Researcher: The target is a Xenorhabdus cabanillasii protein resembling a putative phosphoenolpyruvate phosphomutase, possibly just one domain of it: MIFARLESLIAGYGIEDALERAHSYIKSGASGIMIHSCKDTPNEIIDFSKIFRKKYPKLPLICVPTAYSMTYHKELSDAGFNIIIYANHMLRAAYKAMEYVSHEILKHGRTAEIEKDCISVKKVINLIPNVS

The starting binder is an antibody Fv, with a heavy chain (HC) and a light chain (LC): VH: EVKLEESGGGLVQAGGSMKLSCVASGFTFSFYFLNWVRQSPEKGLEWVAEIKPEGANSATHYAESVKGRFSISRDDSRSTVYLQMNNLRAEDTGIYYCTRLRTGEGSRRSYWGQGTSVTVSS VL: DIVLTQSPASLAVSPGQRATISCRPSESSIFFSPENFNWFQQKPGQPPKLLIYAASNRASGVPARFTGSGSGTDFSLNIHPMEEDDIAMYFCQQRHRRPPTFGGGTKLEIK

This is the structural model for those sequences.
Amino acid sequence: MIFARLESLIAGYGIEDALERAHSYIKSGASGIMIHSCKDTPNEIIDFSKIFRKKYPKLPLICVPTAYSMTYHKELSDAGFNIIIYANHMLRAAYKAMEYVSHEILKHGRTAEIEKDCISVKKVINLIPNVS
Amino acid sequence: EVKLEESGGGLVQAGGSMKLSCVASGFTFSFYFLNWVRQSPEKGLEWVAEIKPEGANSATHYAESVKGRFSISRDDSRSTVYLQMNNLRAEDTGIYYCTRLRTGEGSRRSYWGQGTSVTVSS
Amino acid sequence: DIVLTQSPASLAVSPGQRATISCRPSESSIFFSPENFNWFQQKPGQPPKLLIYAASNRASGVPARFTGSGSGTDFSLNIHPMEEDDIAMYFCQQRHRRPPTFGGGTKLEIK
Repeated sequence: MIFARLESLIAGYGIEDALERAHSYIKSGASGIMIHSCKDTPNEIIDFSKIFRKKYPKLPLICVPTAYSMTYHKELSDAGFNIIIYANHMLRAAYKAMEYVSHEILKHGRTAEIEKDCISVKKVINLIPNVS
Repeated sequence: EVKLEESGGGLVQAGGSMKLSCVASGFTFSFYFLNWVRQSPEKGLEWVAEIKPEGANSATHYAESVKGRFSISRDDSRSTVYLQMNNLRAEDTGIYYCTRLRTGEGSRRSYWGQGTSVTVSS
Repeated sequence: DIVLTQSPASLAVSPGQRATISCRPSESSIFFSPENFNWFQQKPGQPPKLLIYAASNRASGVPARFTGSGSGTDFSLNIHPMEEDDIAMYFCQQRHRRPPTFGGGTKLEIK
């Protein structure tokens, strides 16, 4: 299973170029399409998906909404996206949390002040089923 | 080979109506925005109207100078775009081009028809 | 609407020399995207033909003597060396903001 990633919108070549590339990749055997945009509005992505779906009603279609963060998942799904990838949000949030905790431990010289910002050890142990 | 062939121009009295047609071939018509652009000696090249693919509800946009008087439409099954022009004025006189105005890496070309002449007499 | 001011309106250049045509948008911005800026060539009795897209990329079949440059505030088209086949009208075009607009044109002739 091979997914083709379209760079047309990142490169500024527009929706028509993206559609032609998608069509060409599908004719060459691609199993699905991923389209990426760096714009903070979803307009290009939604128009692409709606036009694409007229020709390819069922083919898997992927988006990666980092830049257009205000767009609801339902809006993307309604436009025809099957797979919505939130590629980096958990990592970015984890880093920010770890940075805060390490700063506070160094500042206070102990952990008491940051315990409210951590789940309990008992809860951590229970996140994964008992498999040893 | 991409082709865009306009027809329907001619002489018309001010206040009259005219419908232009543009038959397209050689490309996947349902993927493309289609445009009308007109040219006159006085105003040069002037964008007139754009229509989105049927997948995008054939949404339309018009130049302010023609809004309310002109109507762009498309029939993707016939690979044809239309421009209905009503209440024509002398300033609407010019050569009307059907065009794929957008460009892209895969195309590296623009595609314009030869144009159809519209003359509005007073 | 964005008005594109081309200069000069008319230019006569000897064969082998450099022709330079400039185009200035009425709204200058450091965020004005070059991919939405194009140059067209129009010979008598013909429709416009794409010459340069995305400010600096030559369209298919366009000779290397045509170069486009600029961003944001000013755009230019250079023709060097000038050849007789280059006699035409030249138009800049923007698609950064709706409606798309064209410059007033520059008539290029052999001196």

How does it sit on the target?

Modeller: Every structure and outcome here is a computed prediction, with nothing measured at the bench. Numbering runs sequentially along each chain.

In CDR-H1, HC Phe31 lies against target Leu19, Glu20, His23 and Lys55, while HC Tyr32 and Phe33 meet target Glu16. In CDR-H2, HC Pro53 and Ala56 rest on target Ile51, and HC Lys52 forms a salt bridge with target Asp47. CDR-H3 reaches target Tyr13, Glu16, Asp17 and Arg21, and LC Glu35 touches target Gly12. Each trial is compared with the parent sequence, meaning the best design so far.

Researcher: True or false: with HC p.Gly55Ser, p.Arg102Leu and p.Gly106Leu, predicted binding is less tight than the parent's.

Modeller: True, it is predicted to be less tight, and no reliable pose emerges. In the parent, HC Gly55 skims target Lys50, Ile51 and Lys54, HC Arg102 lies against target Glu16, and the HC Gly106 backbone hydrogen-bonds to target Asp17. Leucines may suit those acidic neighbours poorly, but the swaps cannot be judged separately.

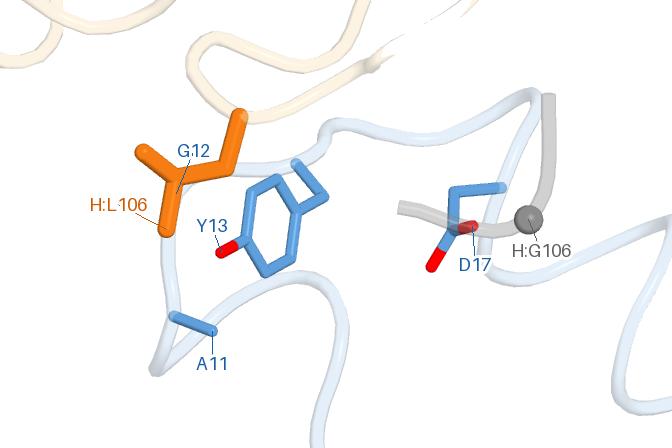
HC p.Gly106Leu laid onto the parent's pose near target Ala11, Gly12, Tyr13 and Asp17, with the old side chain gray, the new one orange and target residues blue. The close-ups each come from a single predicted structure, whose polar contacts are dashed; the text goes by what most predictions agree on, which may be fewer bonds.

Researcher: Does predicted binding survive LC p.Phe32Leu intact?

Modeller: Yes, it is about the same. Neither side chain at this CDR-L1 position keeps hold of the target, so the ring seems dispensable. The parent stays.

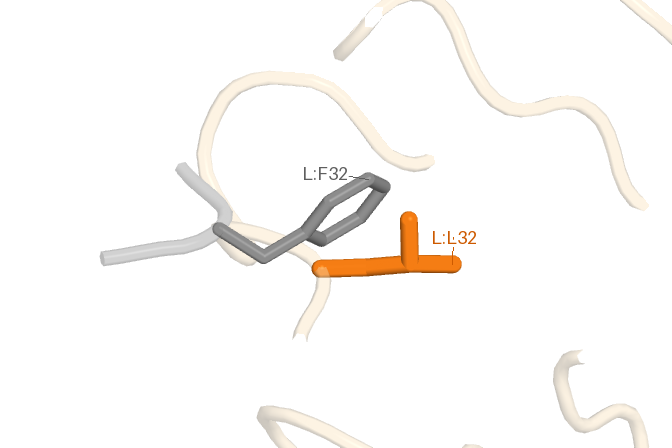
LC p.Phe32Leu, with the old binder laid onto the new pose and no target residue close enough to draw.

Researcher: Evaluate the effect of HC p.Phe31Gln on affinity.

Modeller: Predicted affinity falls sharply, and the variant has no dependable pose. The phenylalanine spans target Leu19, Glu20, His23 and Lys55. A flexible, polar glutamine probably cannot replace a flat ring covering leucine, histidine and the carbon stems of charged residues.

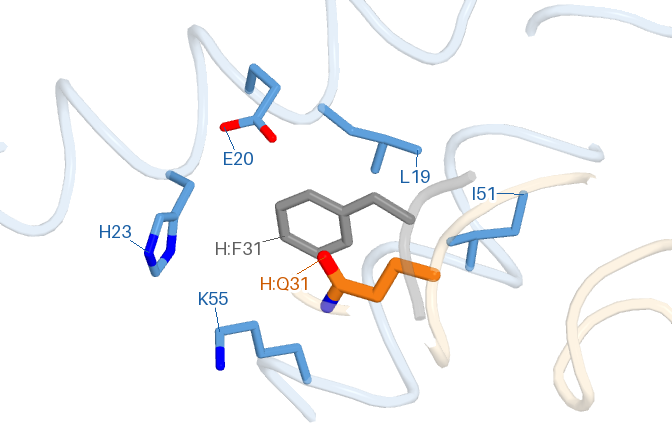
HC p.Phe31Gln laid onto the parent's pose, with target Leu19, Glu20, His23, Ile51 and Lys55.

Researcher: After HC p.Gly55Ile and p.Ala56His, does the binder attach better?

Modeller: No, it is predicted to attach far less well, with no trustworthy pose. Both original CDR-H2 residues are tiny and sit by target Ile51. The larger pair may crowd that helix or distort the loop, though either swap could be responsible.

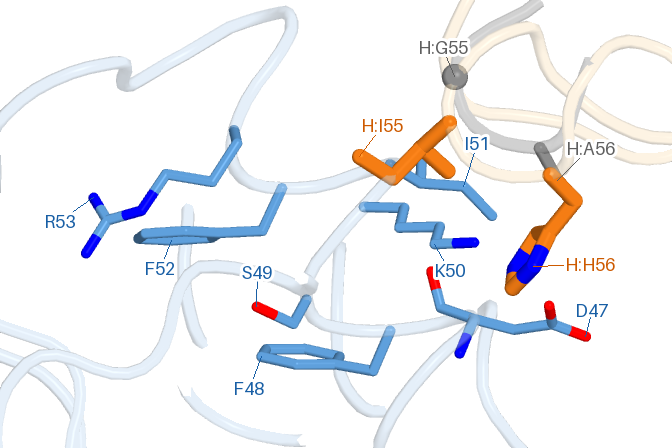
HC p.Gly55Ile and p.Ala56His laid onto the parent's pose, beside target Asp47 through Arg53.

Researcher: True or false: the variant with HC p.Thr28Ile and p.Gly106Arg binds less tightly than the parent.

Modeller: False; it is predicted to bind more tightly, and becomes the parent sequence. In CDR-H1, HC Thr28 only grazes target Glu20 and His23, whereas isoleucine settles against target His23 and Lys55. HC Arg106 gives up the backbone hydrogen bond to target Asp17 and lies against target Arg21, despite their like charges. Added packing plausibly explains the gain, but neither swap can claim it alone.

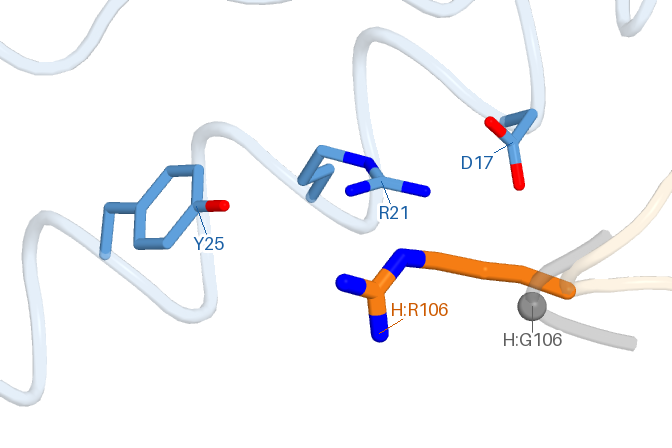
HC p.Gly106Arg with target Asp17, Arg21 and Tyr25.

Researcher: Does binding survive HC p.Tyr32Leu intact?

Modeller: Yes, predicted binding is roughly unchanged. Tyrosine touches target Glu16 and Glu20 and hydrogen-bonds to the latter, while leucine merely brushes Glu16. New contacts may compensate: HC Phe33 reaches target Ile15 and Ile51, and HC Arg100 forms a salt bridge with target Glu16. The swap is not carried forward.

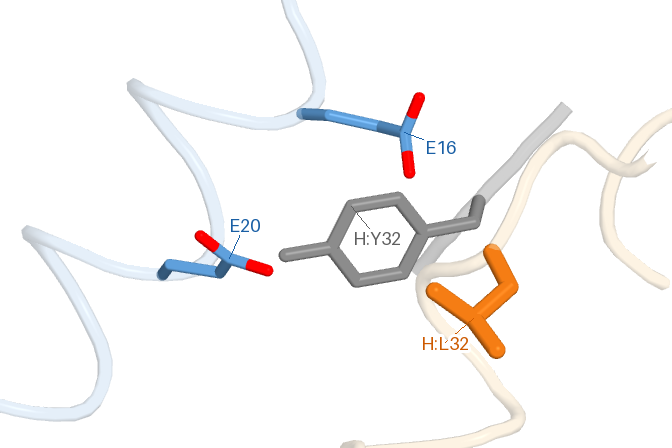
HC p.Tyr32Leu with target Glu16 and Glu20.

Researcher: What is the effect of HC p.Arg102Asp on affinity?

Modeller: Predicted affinity increases, making this the new parent. Both side chains lie against target Glu16, and aspartate brings a like charge close, so that pairing does not explain the gain. The neighbours may: HC Thr103 now touches and hydrogen-bonds to target Glu16, while HC Phe33 leaves it for target Ile15. The shorter side chain may let the loops settle differently.

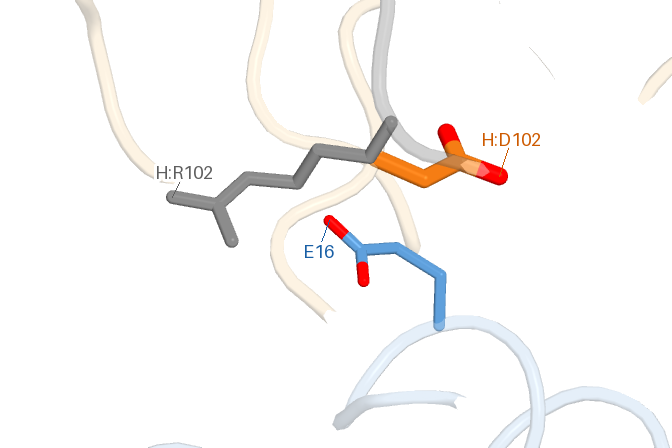
HC p.Arg102Asp with target Glu16.

Researcher: Is attachment better after HC p.Tyr32Met and p.Pro53Asp?

Modeller: No, it is predicted to be much poorer, and no convincing pose remains. Methionine lacks the hydroxyl that bonds to target Glu20, but leucine is tolerated without it. That casts suspicion on HC Asp53, a charge replacing the proline against hydrophobic target Ile51, although this trial does not isolate it.

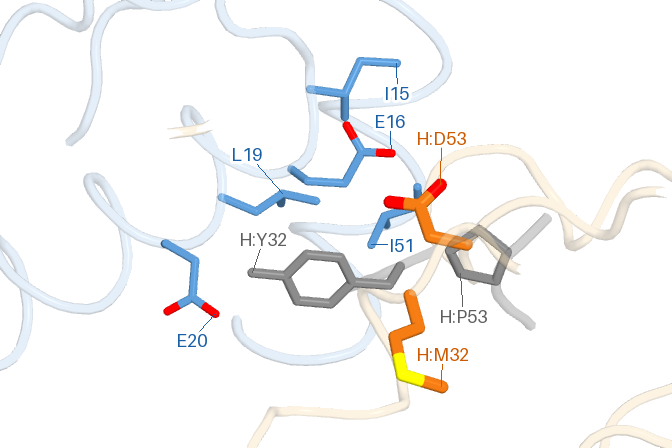
HC p.Tyr32Met and p.Pro53Asp laid onto the parent's pose, with target Ile15, Glu16, Leu19, Glu20 and Ile51.

Researcher: True or false: HC p.Phe33Tyr with p.Asp102Arg binds less tightly than the parent.

Modeller: True, predicted binding is weaker. HC Tyr33 trades target Ile15 for contact with target Glu16 and a hydrogen bond to target Asp47. HC Arg102 still touches target Glu16, but HC Thr103 loses its grip there. This largely undoes the previous rearrangement, which may account for the decline.

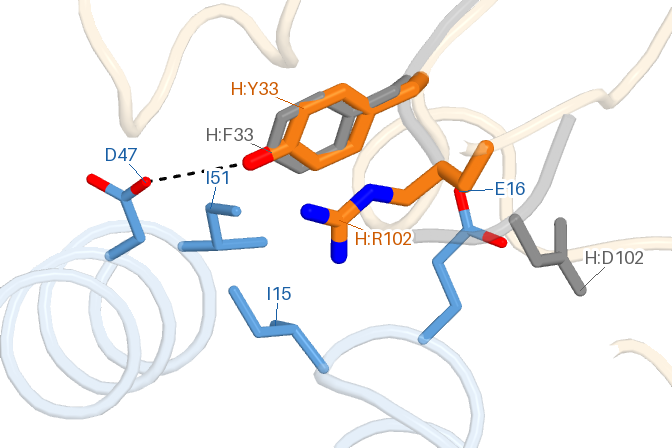
HC p.Phe33Tyr and p.Asp102Arg with target Ile15, Glu16, Asp47 and Ile51.

Researcher: Does binding come through LC p.Arg98Leu intact?

Modeller: No, it is predicted to weaken. Neither residue at this CDR-L3 position has lasting contact with the target, and HC Arg108 even gains packing and a hydrogen bond with target Tyr13. The contacts do not explain the loss.

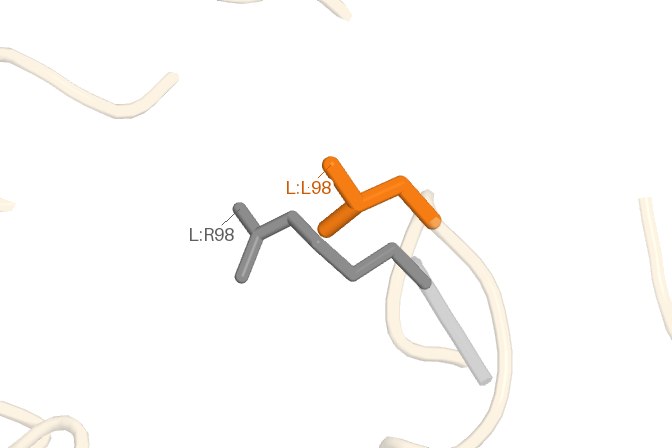
LC p.Arg98Leu, with no target residue close enough to draw.

Researcher: Evaluate HC p.Gly55Met with p.Asp102Lys.

Modeller: Predicted affinity decreases greatly. HC Met55 presses on target Lys50, Ile51 and Lys54, which glycine only skims, and HC Lys102 keeps contact with target Glu16. However, the pose shifts: HC Phe31 and Tyr32 lose their packing on target Glu20, and HC Ala56 leaves target Ile51. The local gain seems to cost the wider fit, through either swap or both.

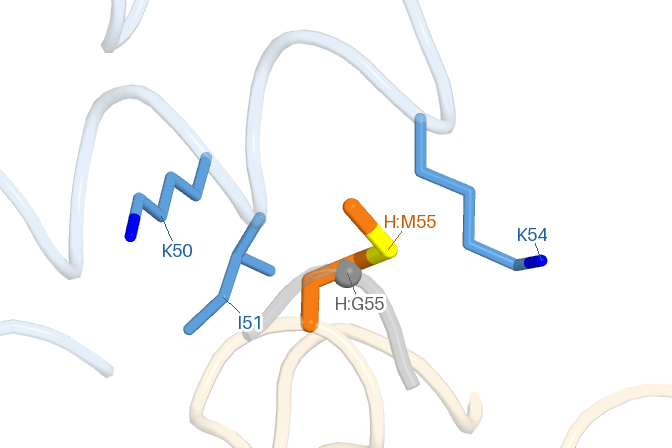
HC p.Gly55Met with target Lys50, Ile51 and Lys54.

Researcher: Does the binder attach better after HC p.Asp102Thr, HC p.Arg106Gly and LC p.Arg58Leu?

Modeller: No, it is expected to attach far less well. HC Thr102 hardly reaches target Glu16. In this parent, HC Arg106 lies against target Gly12 and Tyr13, with a backbone hydrogen bond to Gly12, and glycine keeps none of that. LC position 58, in CDR-L2, has no stable target contact either way. HC Phe33 regains its backbone bond to target Glu16, but the loosened CDR-H3 probably matters more.

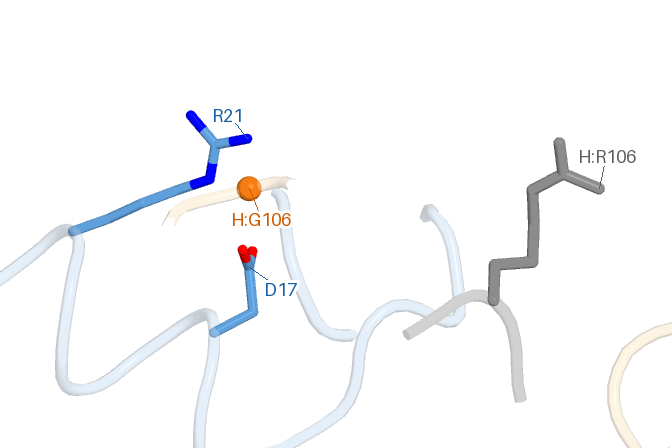
HC p.Arg106Gly, with the old binder laid onto the new pose, near target Asp17 and Arg21.

Researcher: True or false: HC p.Phe31Leu with p.Gly55Pro binds less tightly than the parent.

Modeller: True, far less tightly in the prediction, which finds no reliable pose. Leucine is hydrophobic but lacks the broad ring covering target Leu19 and His23. Proline restricts the backbone where glycine passes target Ile51. Either could be costly.

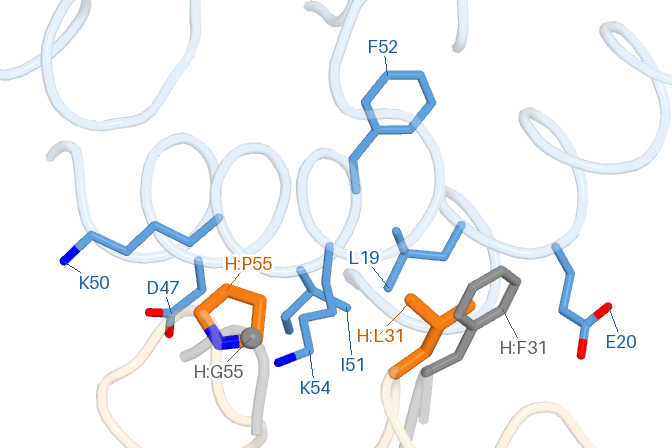
HC p.Phe31Leu and p.Gly55Pro laid onto the parent's pose, with target Leu19, Glu20, Asp47, Lys50, Ile51, Phe52 and Lys54.

Researcher: Does binding survive HC p.Tyr32His, HC p.Ala56Leu and LC p.Ile30Leu intact?

Modeller: Yes, and it is predicted to improve, so all three enter the parent sequence. HC His32 preserves tyrosine's contacts, including the hydrogen bond to target Glu20. HC Leu56 extends alanine's contact with target Ile51 to Asp47 and Lys50. LC position 30, in CDR-L1, stays without steady contact.

Elsewhere, the HC Ile28 backbone bonds to target Glu20 and HC Ser107 bonds to the target Tyr13 backbone, while HC Lys52 loses its salt bridge and HC Arg106 leaves Tyr13. The wider reach of HC Leu56 is a plausible contributor, but is not isolated.

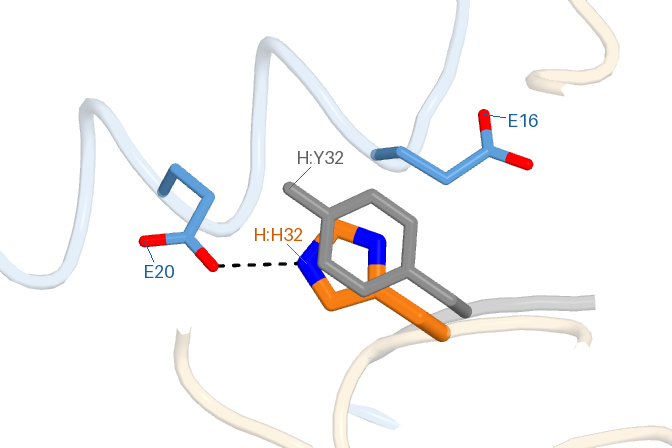
HC p.Tyr32His with target Glu16 and Glu20.

Researcher: How does HC p.Leu56Glu affect affinity?

Modeller: Predicted affinity drops steeply, leaving no dependable pose. Leucine lies across target Asp47, Lys50 and Ile51. Glutamate would put a negative charge beside the aspartate and over the isoleucine, which the lysine apparently cannot offset.

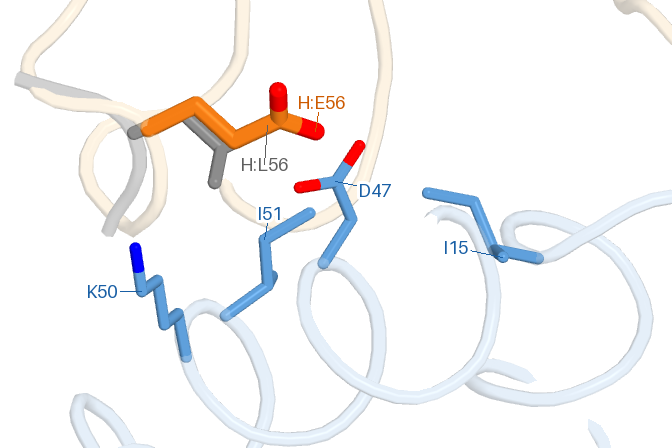
HC p.Leu56Glu laid onto the parent's pose, with target Ile15, Asp47, Lys50 and Ile51.

Researcher: Which design is best overall?

Modeller: The one carrying HC p.Thr28Ile, p.Tyr32His, p.Ala56Leu, p.Arg102Asp and p.Gly106Arg, plus LC p.Ile30Leu. It is predicted to bind far better than the start, with a confidently modelled interface: VH: EVKLEESGGGLVQAGGSMKLSCVASGFIFSFHFLNWVRQSPEKGLEWVAEIKPEGLNSATHYAESVKGRFSISRDDSRSTVYLQMNNLRAEDTGIYYCTRLDTGERSRRSYWGQGTSVTVSS VL: DIVLTQSPASLAVSPGQRATISCRPSESSLFFSPENFNWFQQKPGQPPKLLIYAASNRASGVPARFTGSGSGTDFSLNIHPMEEDDIAMYFCQQRHRRPPTFGGGTKLEIK

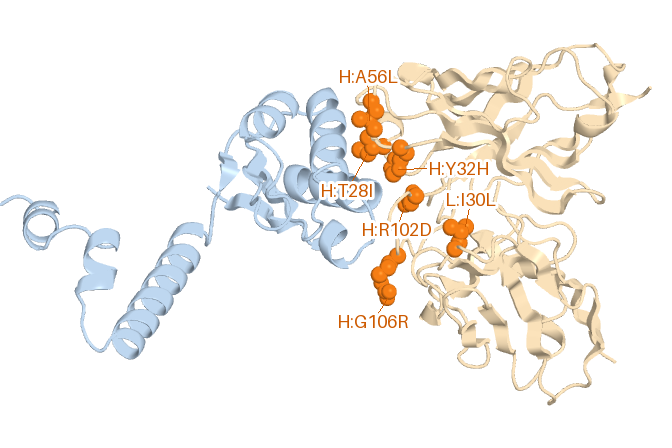
The final complex, with the target pale blue, the binder pale orange and side chains that differ from the start as orange spheres.

Researcher: What does this target want from a binder?

Modeller: The predictions favor hydrophobic cover of its helices by the heavy chain: an aromatic ring at HC 31 over target Leu19 and His23, HC Ile28 alongside, HC Phe33 on target Ile15, and HC Pro53 and Leu56 on target Ile51. HC 32 is more forgiving, accepting leucine as well as rings that hydrogen-bond to target Glu20.

In CDR-H3 they favor a polar network, with HC Asp102 and Thr103 at target Glu16 and HC Arg106, Ser107 and Arg108 along target Gly12 and Tyr13. Salt bridges join HC Glu105 to target Lys39 and HC Arg109 to target Asp17.

They disfavor acidic side chains facing target Ile51, losing the ring at HC 31, and replacing HC Gly55, though that glycine only ever changes alongside other swaps. Simple charge matching is a poor guide at target Glu16, and even a residue without steady contact, such as LC Arg98, can be worth keeping.